Interviewer: The target is an ANTAR domain-containing protein from Actinomycetes, possibly one domain of it: MTTSRVPRHSPDGTRDDADARLEQENAQLRHAVNSHATVDQAIGVLTAIHQLPTAVGFDVLREVSQHTNTKLHTVAETVIAWALGQPLPEPVGQELDAAVQRRSHQQDATG

The starting design is an 89-residue minibinder: PSEEVKIFLRKHKKEVKEALRLAKKIGKSGGKDEKAKKEFAAVLDGNEDVYIFIKDLPIGPARSEEDIAENFVEEVPDSMVEMMEEVLQ

Predicted complex (target, then binder):
Amino acid sequence: MTTSRVPRHSPDGTRDDADARLEQENAQLRHAVNSHATVDQAIGVLTAIHQLPTAVGFDVLREVSQHTNTKLHTVAETVIAWALGQPLPEPVGQELDAAVQRRSHQQDATG
Amino acid sequence: PSEEVKIFLRKHKKEVKEALRLAKKIGKSGGKDEKAKKEFAAVLDGNEDVYIFIKDLPIGPARSEEDIAENFVEEVPDSMVEMMEEVLQ
Repeated sequence: MTTSRVPRHSPDGTRDDADARLEQENAQLRHAVNSHATVDQAIGVLTAIHQLPTAVGFDVLREVSQHTNTKLHTVAETVIAWALGQPLPEPVGQELDAAVQRRSHQQDATG
Repeated sequence: PSEEVKIFLRKHKKEVKEALRLAKKIGKSGGKDEKAKKEFAAVLDGNEDVYIFIKDLPIGPARSEEDIAENFVEEVPDSMVEMMEEVLQ
């Protein structure tokens, strides 16, 4: 007796959906592995503009990311775009200035 | 996974395996294992490359490394964790 009168809808693209998900997950892993280059470029921008040591530049990006609740990669891309002439969005701009000023003051005071 | 992903995971095998172990421990506790969250945060704090990698996985932004642990447990697909574990066998 067949009781499966209600069709179990499998999406027509079930195989395509699984392939797309796997490809997306592989791309996401690759992106996460390669984010270091973007972060390094943003550190280079901060080093050039604010004359900060590279380790300090990373800490600035980390603080901005956490305080604005924005992904680190996105903060780094925003800093790079700003160096290329794009506007610096408001919550990132204020937090960047604060993080830089806090560390420039500490750097001068360290004896 | 691509070769560059495999190379990265194997380079940081110890830290990545520990982060995955702690994430499973946090998940089994329903997010209540505060010690495991602090240990997860310590893994990130000790390795900038792993910090950058974990932060750019498909998880939401976070206000602290302990919040990163919660987001990781809730948002990283099981299939992605299995891919990383297979590489690190």

Where do they meet?

Designer: On a mostly helical site. The target offers nonpolar L29, A32, V33, V39 and F58, charged E25, R30, D40 and R62, and a loop from N69 to K71. Binder helix 3 lies across it, supported by neighboring helices and the loop that follows. Nothing here is measured: the structures and all effects on binding are a model's predictions.

Interviewer: What happens with binder mutations E48D, I52F and D56S?

Designer: E48 rests on target F58, I52 on target S35, H36, V39 and F58, and D56 hydrogen-bonds to target S35. The candidate ranks lower than the starting design, which remains our reference, the best so far. No reliable pose emerges. Phenylalanine may crowd its niche, but the mutations cannot be separated.

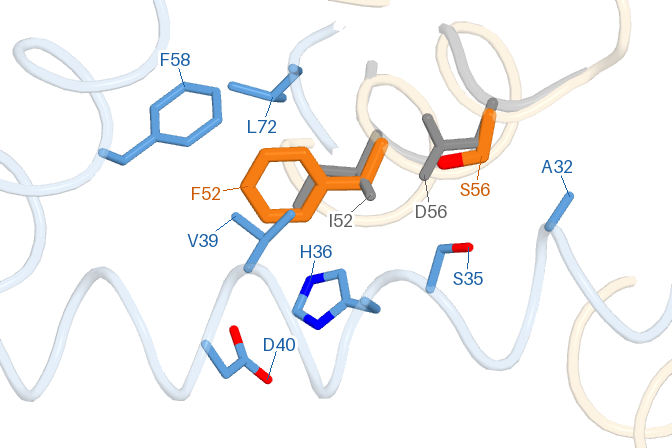
I52F and D56S near target S35, H36, V39 and F58, with old side chains gray, new ones orange and target residues blue. Each close-up shows one of several predicted models, with close polar atoms joined by dashes; a bond that most other predictions lack is treated as absent in the text.

Interviewer: And P61K?

Designer: P61 lies against target N69, T70 and K71. Lysine is disfavored by the calculation, and the binder's placement becomes uncertain. Proline's rigid ring probably helps fit one loop to the other.

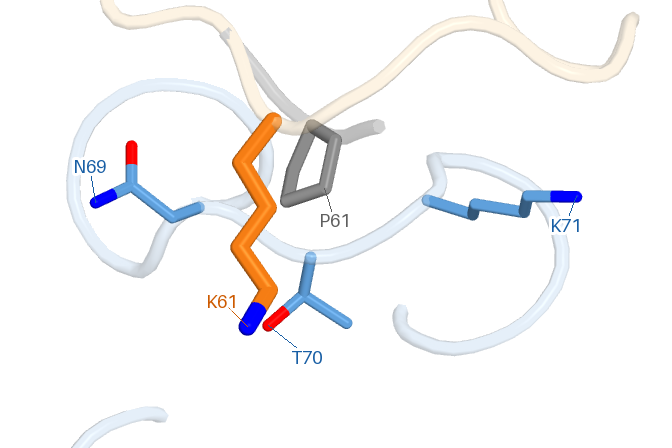
P61K beside target N69, T70 and K71.

Interviewer: What about F53W with E65A?

Designer: F53 covers target L29, A32 and V33, while E65 forms a salt bridge with target R62 and a hydrogen bond with Q66. The pair comes out far behind in the prediction, with no dependable pose. Tryptophan's bulk, the missing carboxylate or both could be responsible.

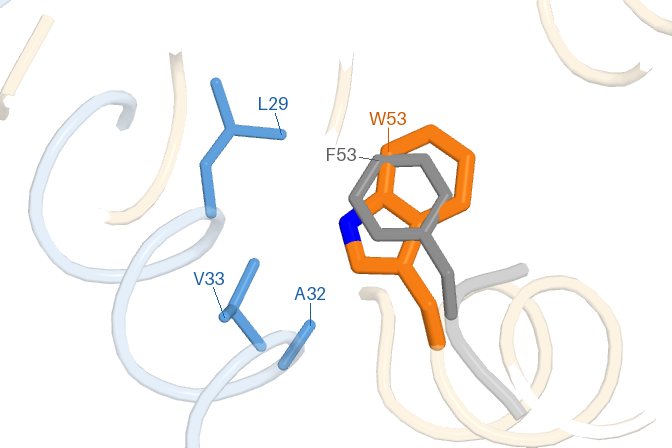
F53W with target L29, A32 and V33.

Interviewer: How do I52L, P61A and M84L fare?

Designer: I52 sits by target V39 and F58, P61 on the target loop, and M84 on target L29. This candidate ranks much lower and cannot be placed with confidence. All the replacements are nonpolar, so shape or flexibility may matter beyond hydrophobicity.

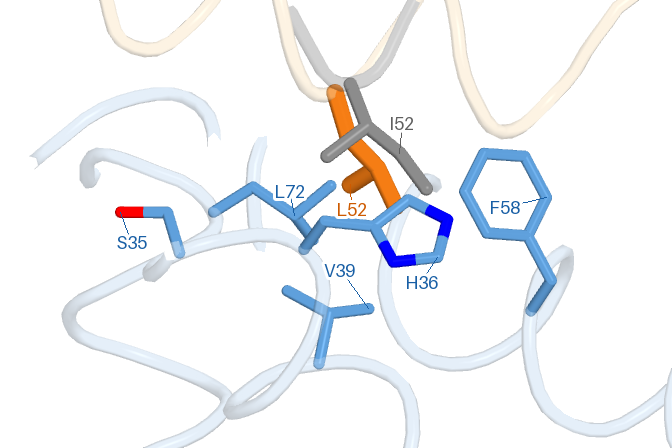
I52L among target S35, H36, V39, F58 and L72.

Interviewer: And P1S with S79R?

Designer: P1 grazes target N26, and S79 hydrogen-bonds to target E25. The pair is predicted to be tolerated, ranking about level, and the reference stays. S1 brushes target R30, while R79 leans on target E25 near the like-charged R21. Gains and losses elsewhere may cancel.

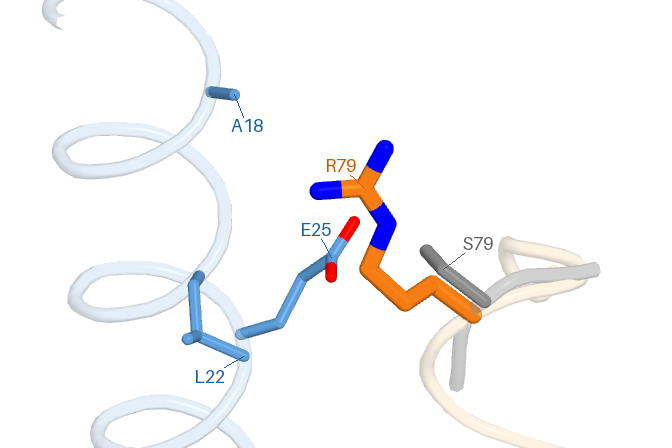
S79R near target A18, L22 and E25.

Interviewer: What do Y51E and S64L do?

Designer: Y51 lies against target F58, R62 and L72 and hydrogen-bonds to Q66, which binder S64 only skims. The candidate is far less likely to bind, by the model, and has no settled pose. Losing the well-connected tyrosine is a plausible cause, though S64L may contribute.

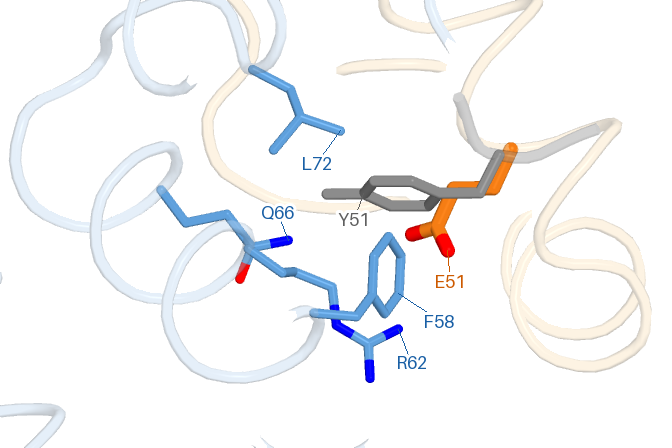
Y51E laid onto the earlier design's pose, by target F58, R62, Q66 and L72.

Interviewer: And F53R?

Designer: F53, in helix 3, covers the target's L29, A32 and V33 patch. Arginine is predicted to be very damaging, leaving no trustworthy placement. A charged group probably suits that nonpolar surface poorly.

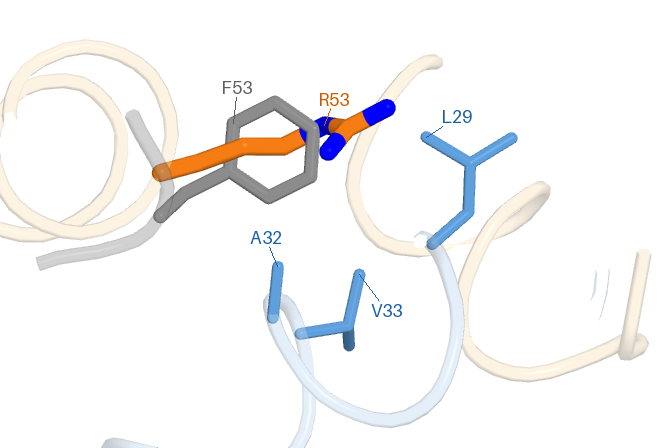
F53R overlaid on the earlier pose, with target L29, A32 and V33.

Interviewer: How about M80F?

Designer: M80, in helix 5, touches target E25 and L29. The mutation is strongly disfavored by the calculation, and the pose is unresolved. A rigid ring may not fit where methionine can bend.

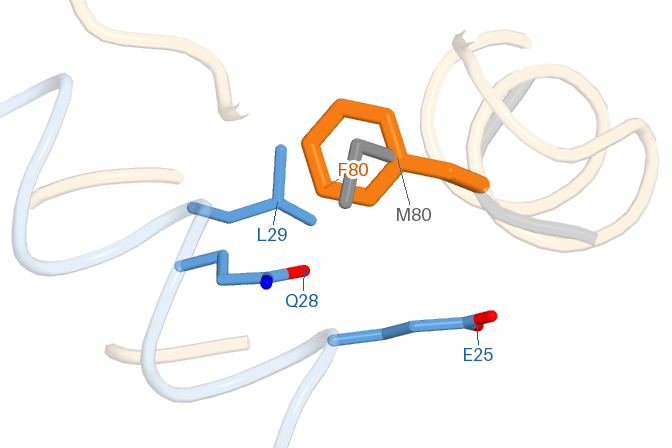
M80F laid onto the earlier pose, beside target E25, Q28 and L29.

Interviewer: What about E48K?

Designer: E48, in helix 3, rests on target F58. The candidate ranks higher and becomes the reference. K48 keeps that contact and adds a salt bridge to target D40, although binder D49 and K55 lose hydrogen bonds to target H36 and S65. A positive charge probably suits this acidic neighborhood better.

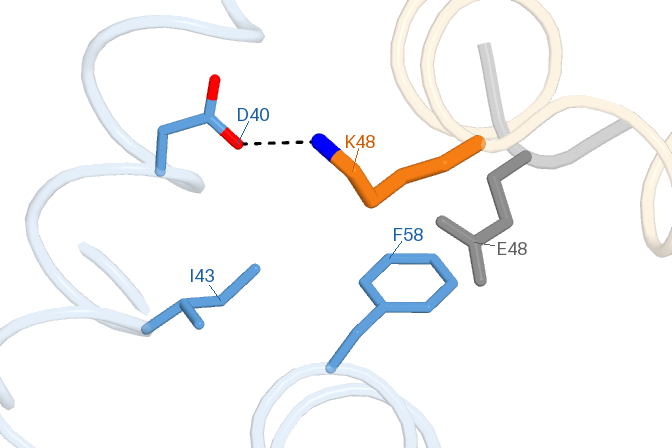
E48K with target D40, I43 and F58.

Interviewer: On that background, what of D45I, I52L and F53Y?

Designer: D45 pairs with target R62, I52 nestles by target V39, and F53 covers target V33 and its neighbors. The candidate falls far behind in the prediction, without a reliable pose. A deleted salt bridge, altered branching or a hydroxyl on nonpolar surface could each cost something.

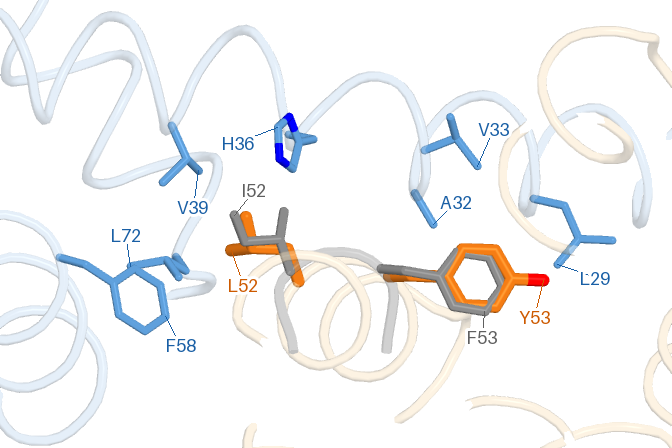
I52L and F53Y near target L29, V33, V39 and F58.

Interviewer: And E4D with P77S?

Designer: E4 touches target R30 and hydrogen-bonds to N34, while P77 rests on target E25. The pair is predicted to be advantageous and joins K48 in the reference. D4 only grazes target V33, S77 hydrogen-bonds to target E25, and binder E65 loses its salt bridge to target R62. Serine's hydroxyl may supply the gain, but its effect is not isolated.

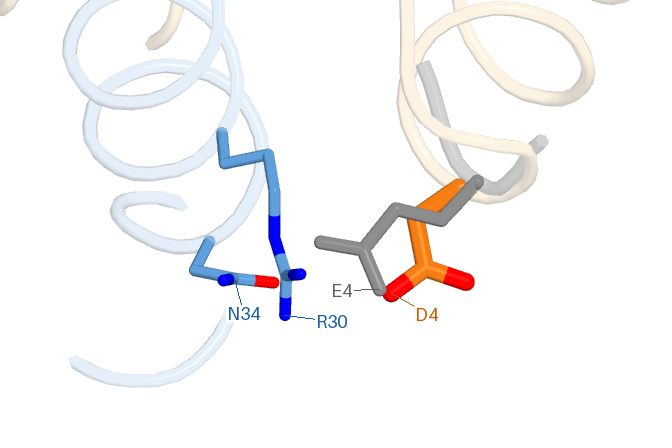
E4D beside target R30 and N34.

Interviewer: What happens with L57V and S79N?

Designer: L57 touches target A32, and its backbone hydrogen-bonds to target K71. S79 bonds to target E25. The candidate ranks far lower. Both replacements make only glancing contact, and the backbones of binder K55 and I59 release target K71. Valine may shift the loop, or asparagine may fit poorly.

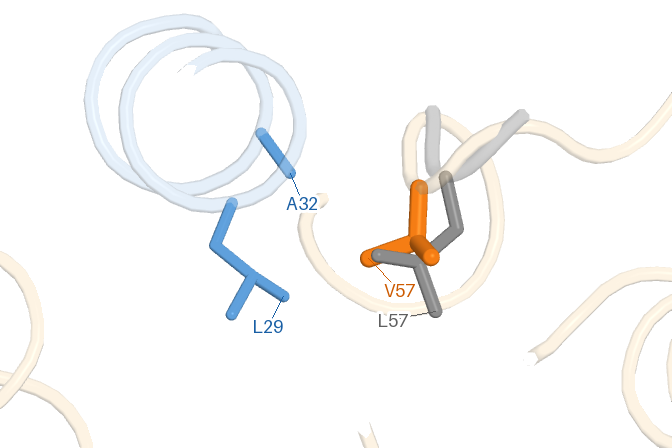
L57V near target L29 and A32.

Interviewer: And R63K?

Designer: R63, in the binder loop, lies against target N69. The calculation strongly disfavors this candidate. K63 merely brushes target Q66 and N69, and binder K55 and P61 lose contacts with target K71. Binder E65 trades its bond to target Q66 for a salt bridge with R62. The loop seems to loosen here, though the contacts do not explain why so mild a swap would do that.

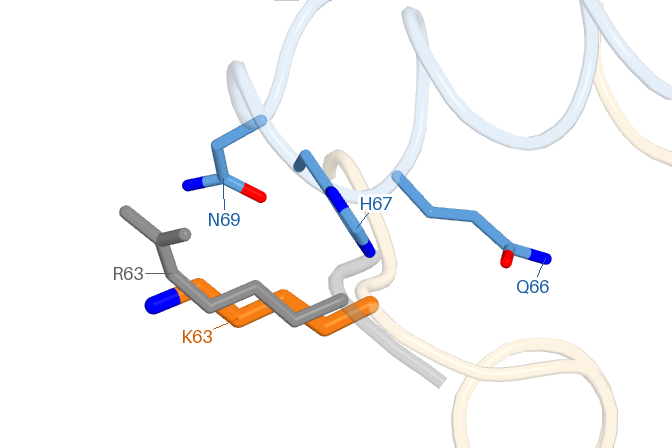
R63K with target Q66, H67 and N69.

Interviewer: How about V5Y and I59E?

Designer: V5 fits against target L29, R30 and V33, and the I59 backbone bonds to target K71. The pair is much less likely to bind, by the model. Y5 keeps only target L29, while E59 bonds to target Q28 instead of K71. Nearby contacts rearrange, suggesting that either mutation may reseat the binder.

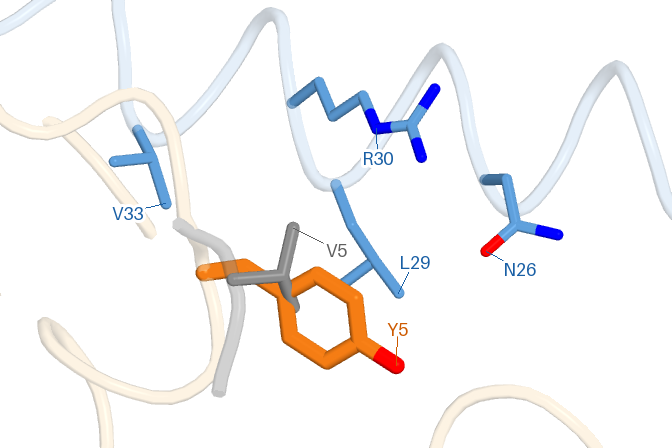
V5Y among target N26, L29, R30 and V33.

Interviewer: What does P58N do?

Designer: P58 rests on target Q28. The mutation comes out far behind in the prediction. N58 finds no lasting partner, and binder K55, L57 and I59 all lose backbone bonds to target K71. Proline probably holds the loop in shape for those bonds.

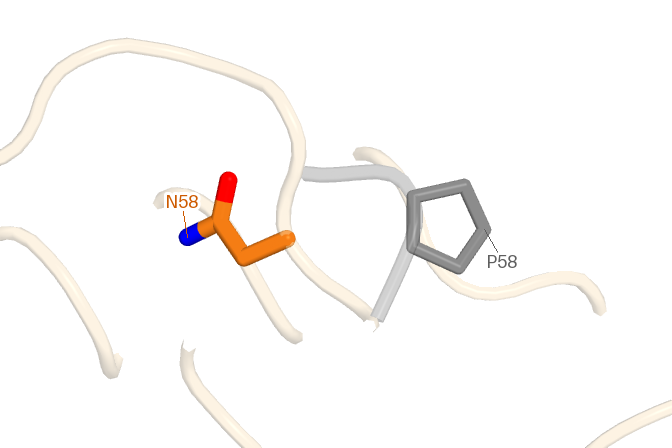
P58N, with the old binder laid onto the new pose and no target residue near enough to draw.

Interviewer: And S2D, D4E and E74I?

Designer: S2 touches target R30, D4 skims target V33, and E74 has no stable target contact. The candidate ranks lower. D2 gains a salt bridge to target R30, E4 makes faint contact, and I74 stays unengaged. Binder E65 again exchanges target Q66 for R62. These contacts leave the decline unexplained.

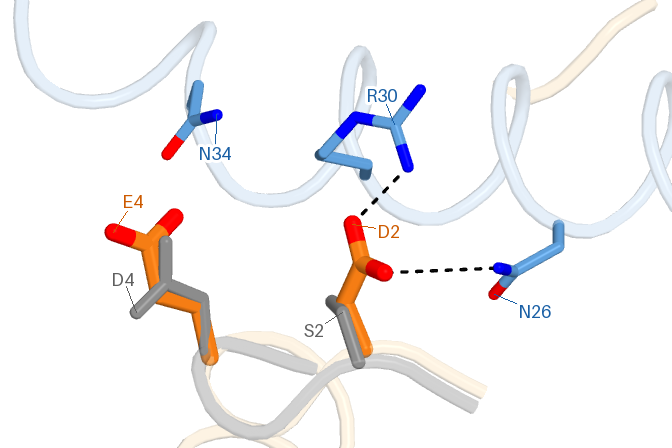
S2D and D4E near target N26, R30 and N34.

Interviewer: What about P1M, E65A and M80I?

Designer: P1 grazes target N26, E65 bonds to target Q66, and M80 spans target E25, Q28 and L29. The combination is predicted to be highly damaging. M1 remains peripheral, A65 loses contact, and I80 no longer reaches target Q28. Binder K55 and P61 also lose contacts on the target loop, so several losses may add up.

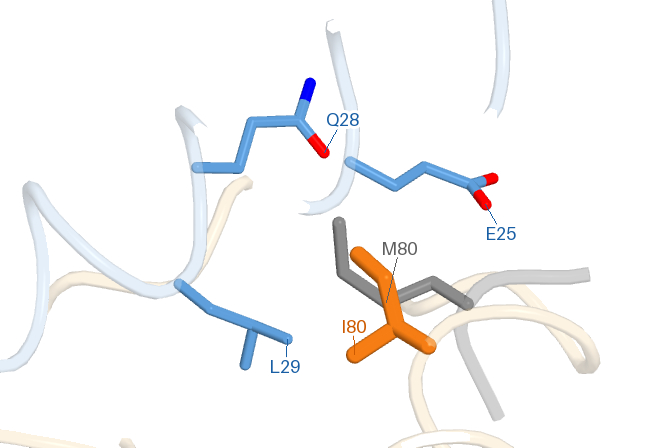
M80I beside target E25, Q28 and L29.

Interviewer: How do D4Y and D56Q fare?

Designer: D4 hardly reaches target V33. D56 hydrogen-bonds to target H31 and S35, touches A32 and H73, and forms a salt bridge with K71. The pair ranks much lower, with no convincing placement. Longer, neutral glutamine probably disrupts that network, although tyrosine could share the blame.

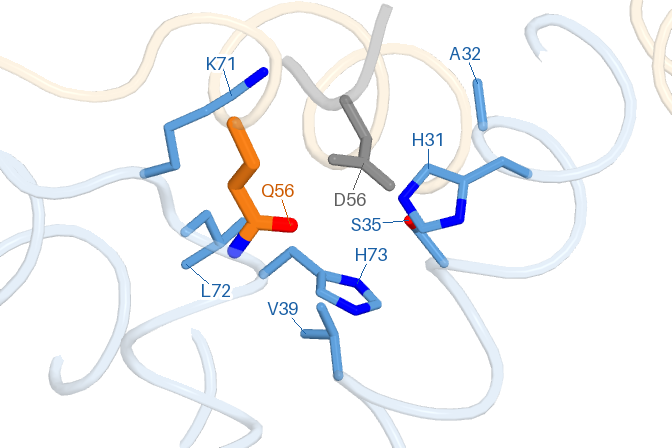
D56Q overlaid on the earlier pose, among target H31, S35, K71 and H73.

Interviewer: And S2D, K55D and R63K?

Designer: S2 touches target R30, the K55 backbone bonds to target K71, and R63 lies on target N69. This candidate comes out far ahead in the prediction and becomes the reference. D2 adds a salt bridge to target R30. D55 keeps the backbone bond and adds a hydrogen bond to the backbone of target L72. K63 stays on target N69, which the binder A62 backbone now bonds to, and binder E65 regains target R62.

S2D and R63K each appear in lower-ranking candidates, so K55D is a tempting explanation, perhaps securing the loop and accommodating K63. No candidate isolates it, however.

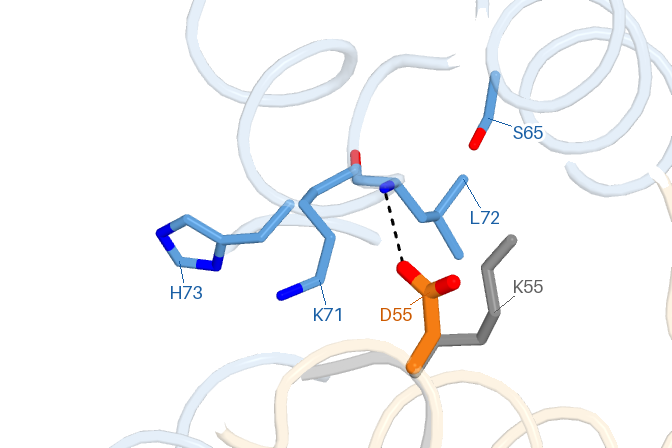
K55D with target S65, K71, L72 and H73.

Interviewer: Which design ranks highest overall?

Designer: That one, far above the start in the prediction. It carries S2D, E4D, E48K, K55D, R63K and P77S: PDEDVKIFLRKHKKEVKEALRLAKKIGKSGGKDEKAKKEFAAVLDGNKDVYIFIDDLPIGPAKSEEDIAENFVEEVSDSMVEMMEEVLQ

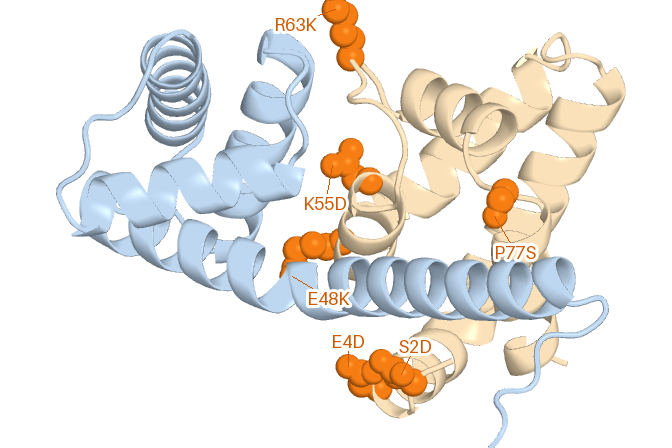
The whole final complex, target pale blue and binder pale orange, with side chains that differ from the start as orange spheres.

Interviewer: So what does this target want from a binder?

Designer: The predictions favor a closely fitted nonpolar center: binder Y51 and I52 around target F58, and binder V5, F53 and flexible M80 around target L29. Around that center they favor complementary charges, with binder K48 facing target D40, D2 facing target R30, and D45 and E65 facing target R62. Small hydroxyls at binder 77 and 79 meet target E25.

They also favor short acidic side chains at binder 55 and 56, followed by a loop that keeps L57, P58 and P61 and offers its backbone to target N69 and K71.

They disfavor arginine at binder 53, phenylalanine at 80 and the tested replacements of those prolines. Candidates changing binder 51, 52 or 56 also fall behind, though always alongside other mutations. Even a conservative swap needs judging in context, as R63K shows.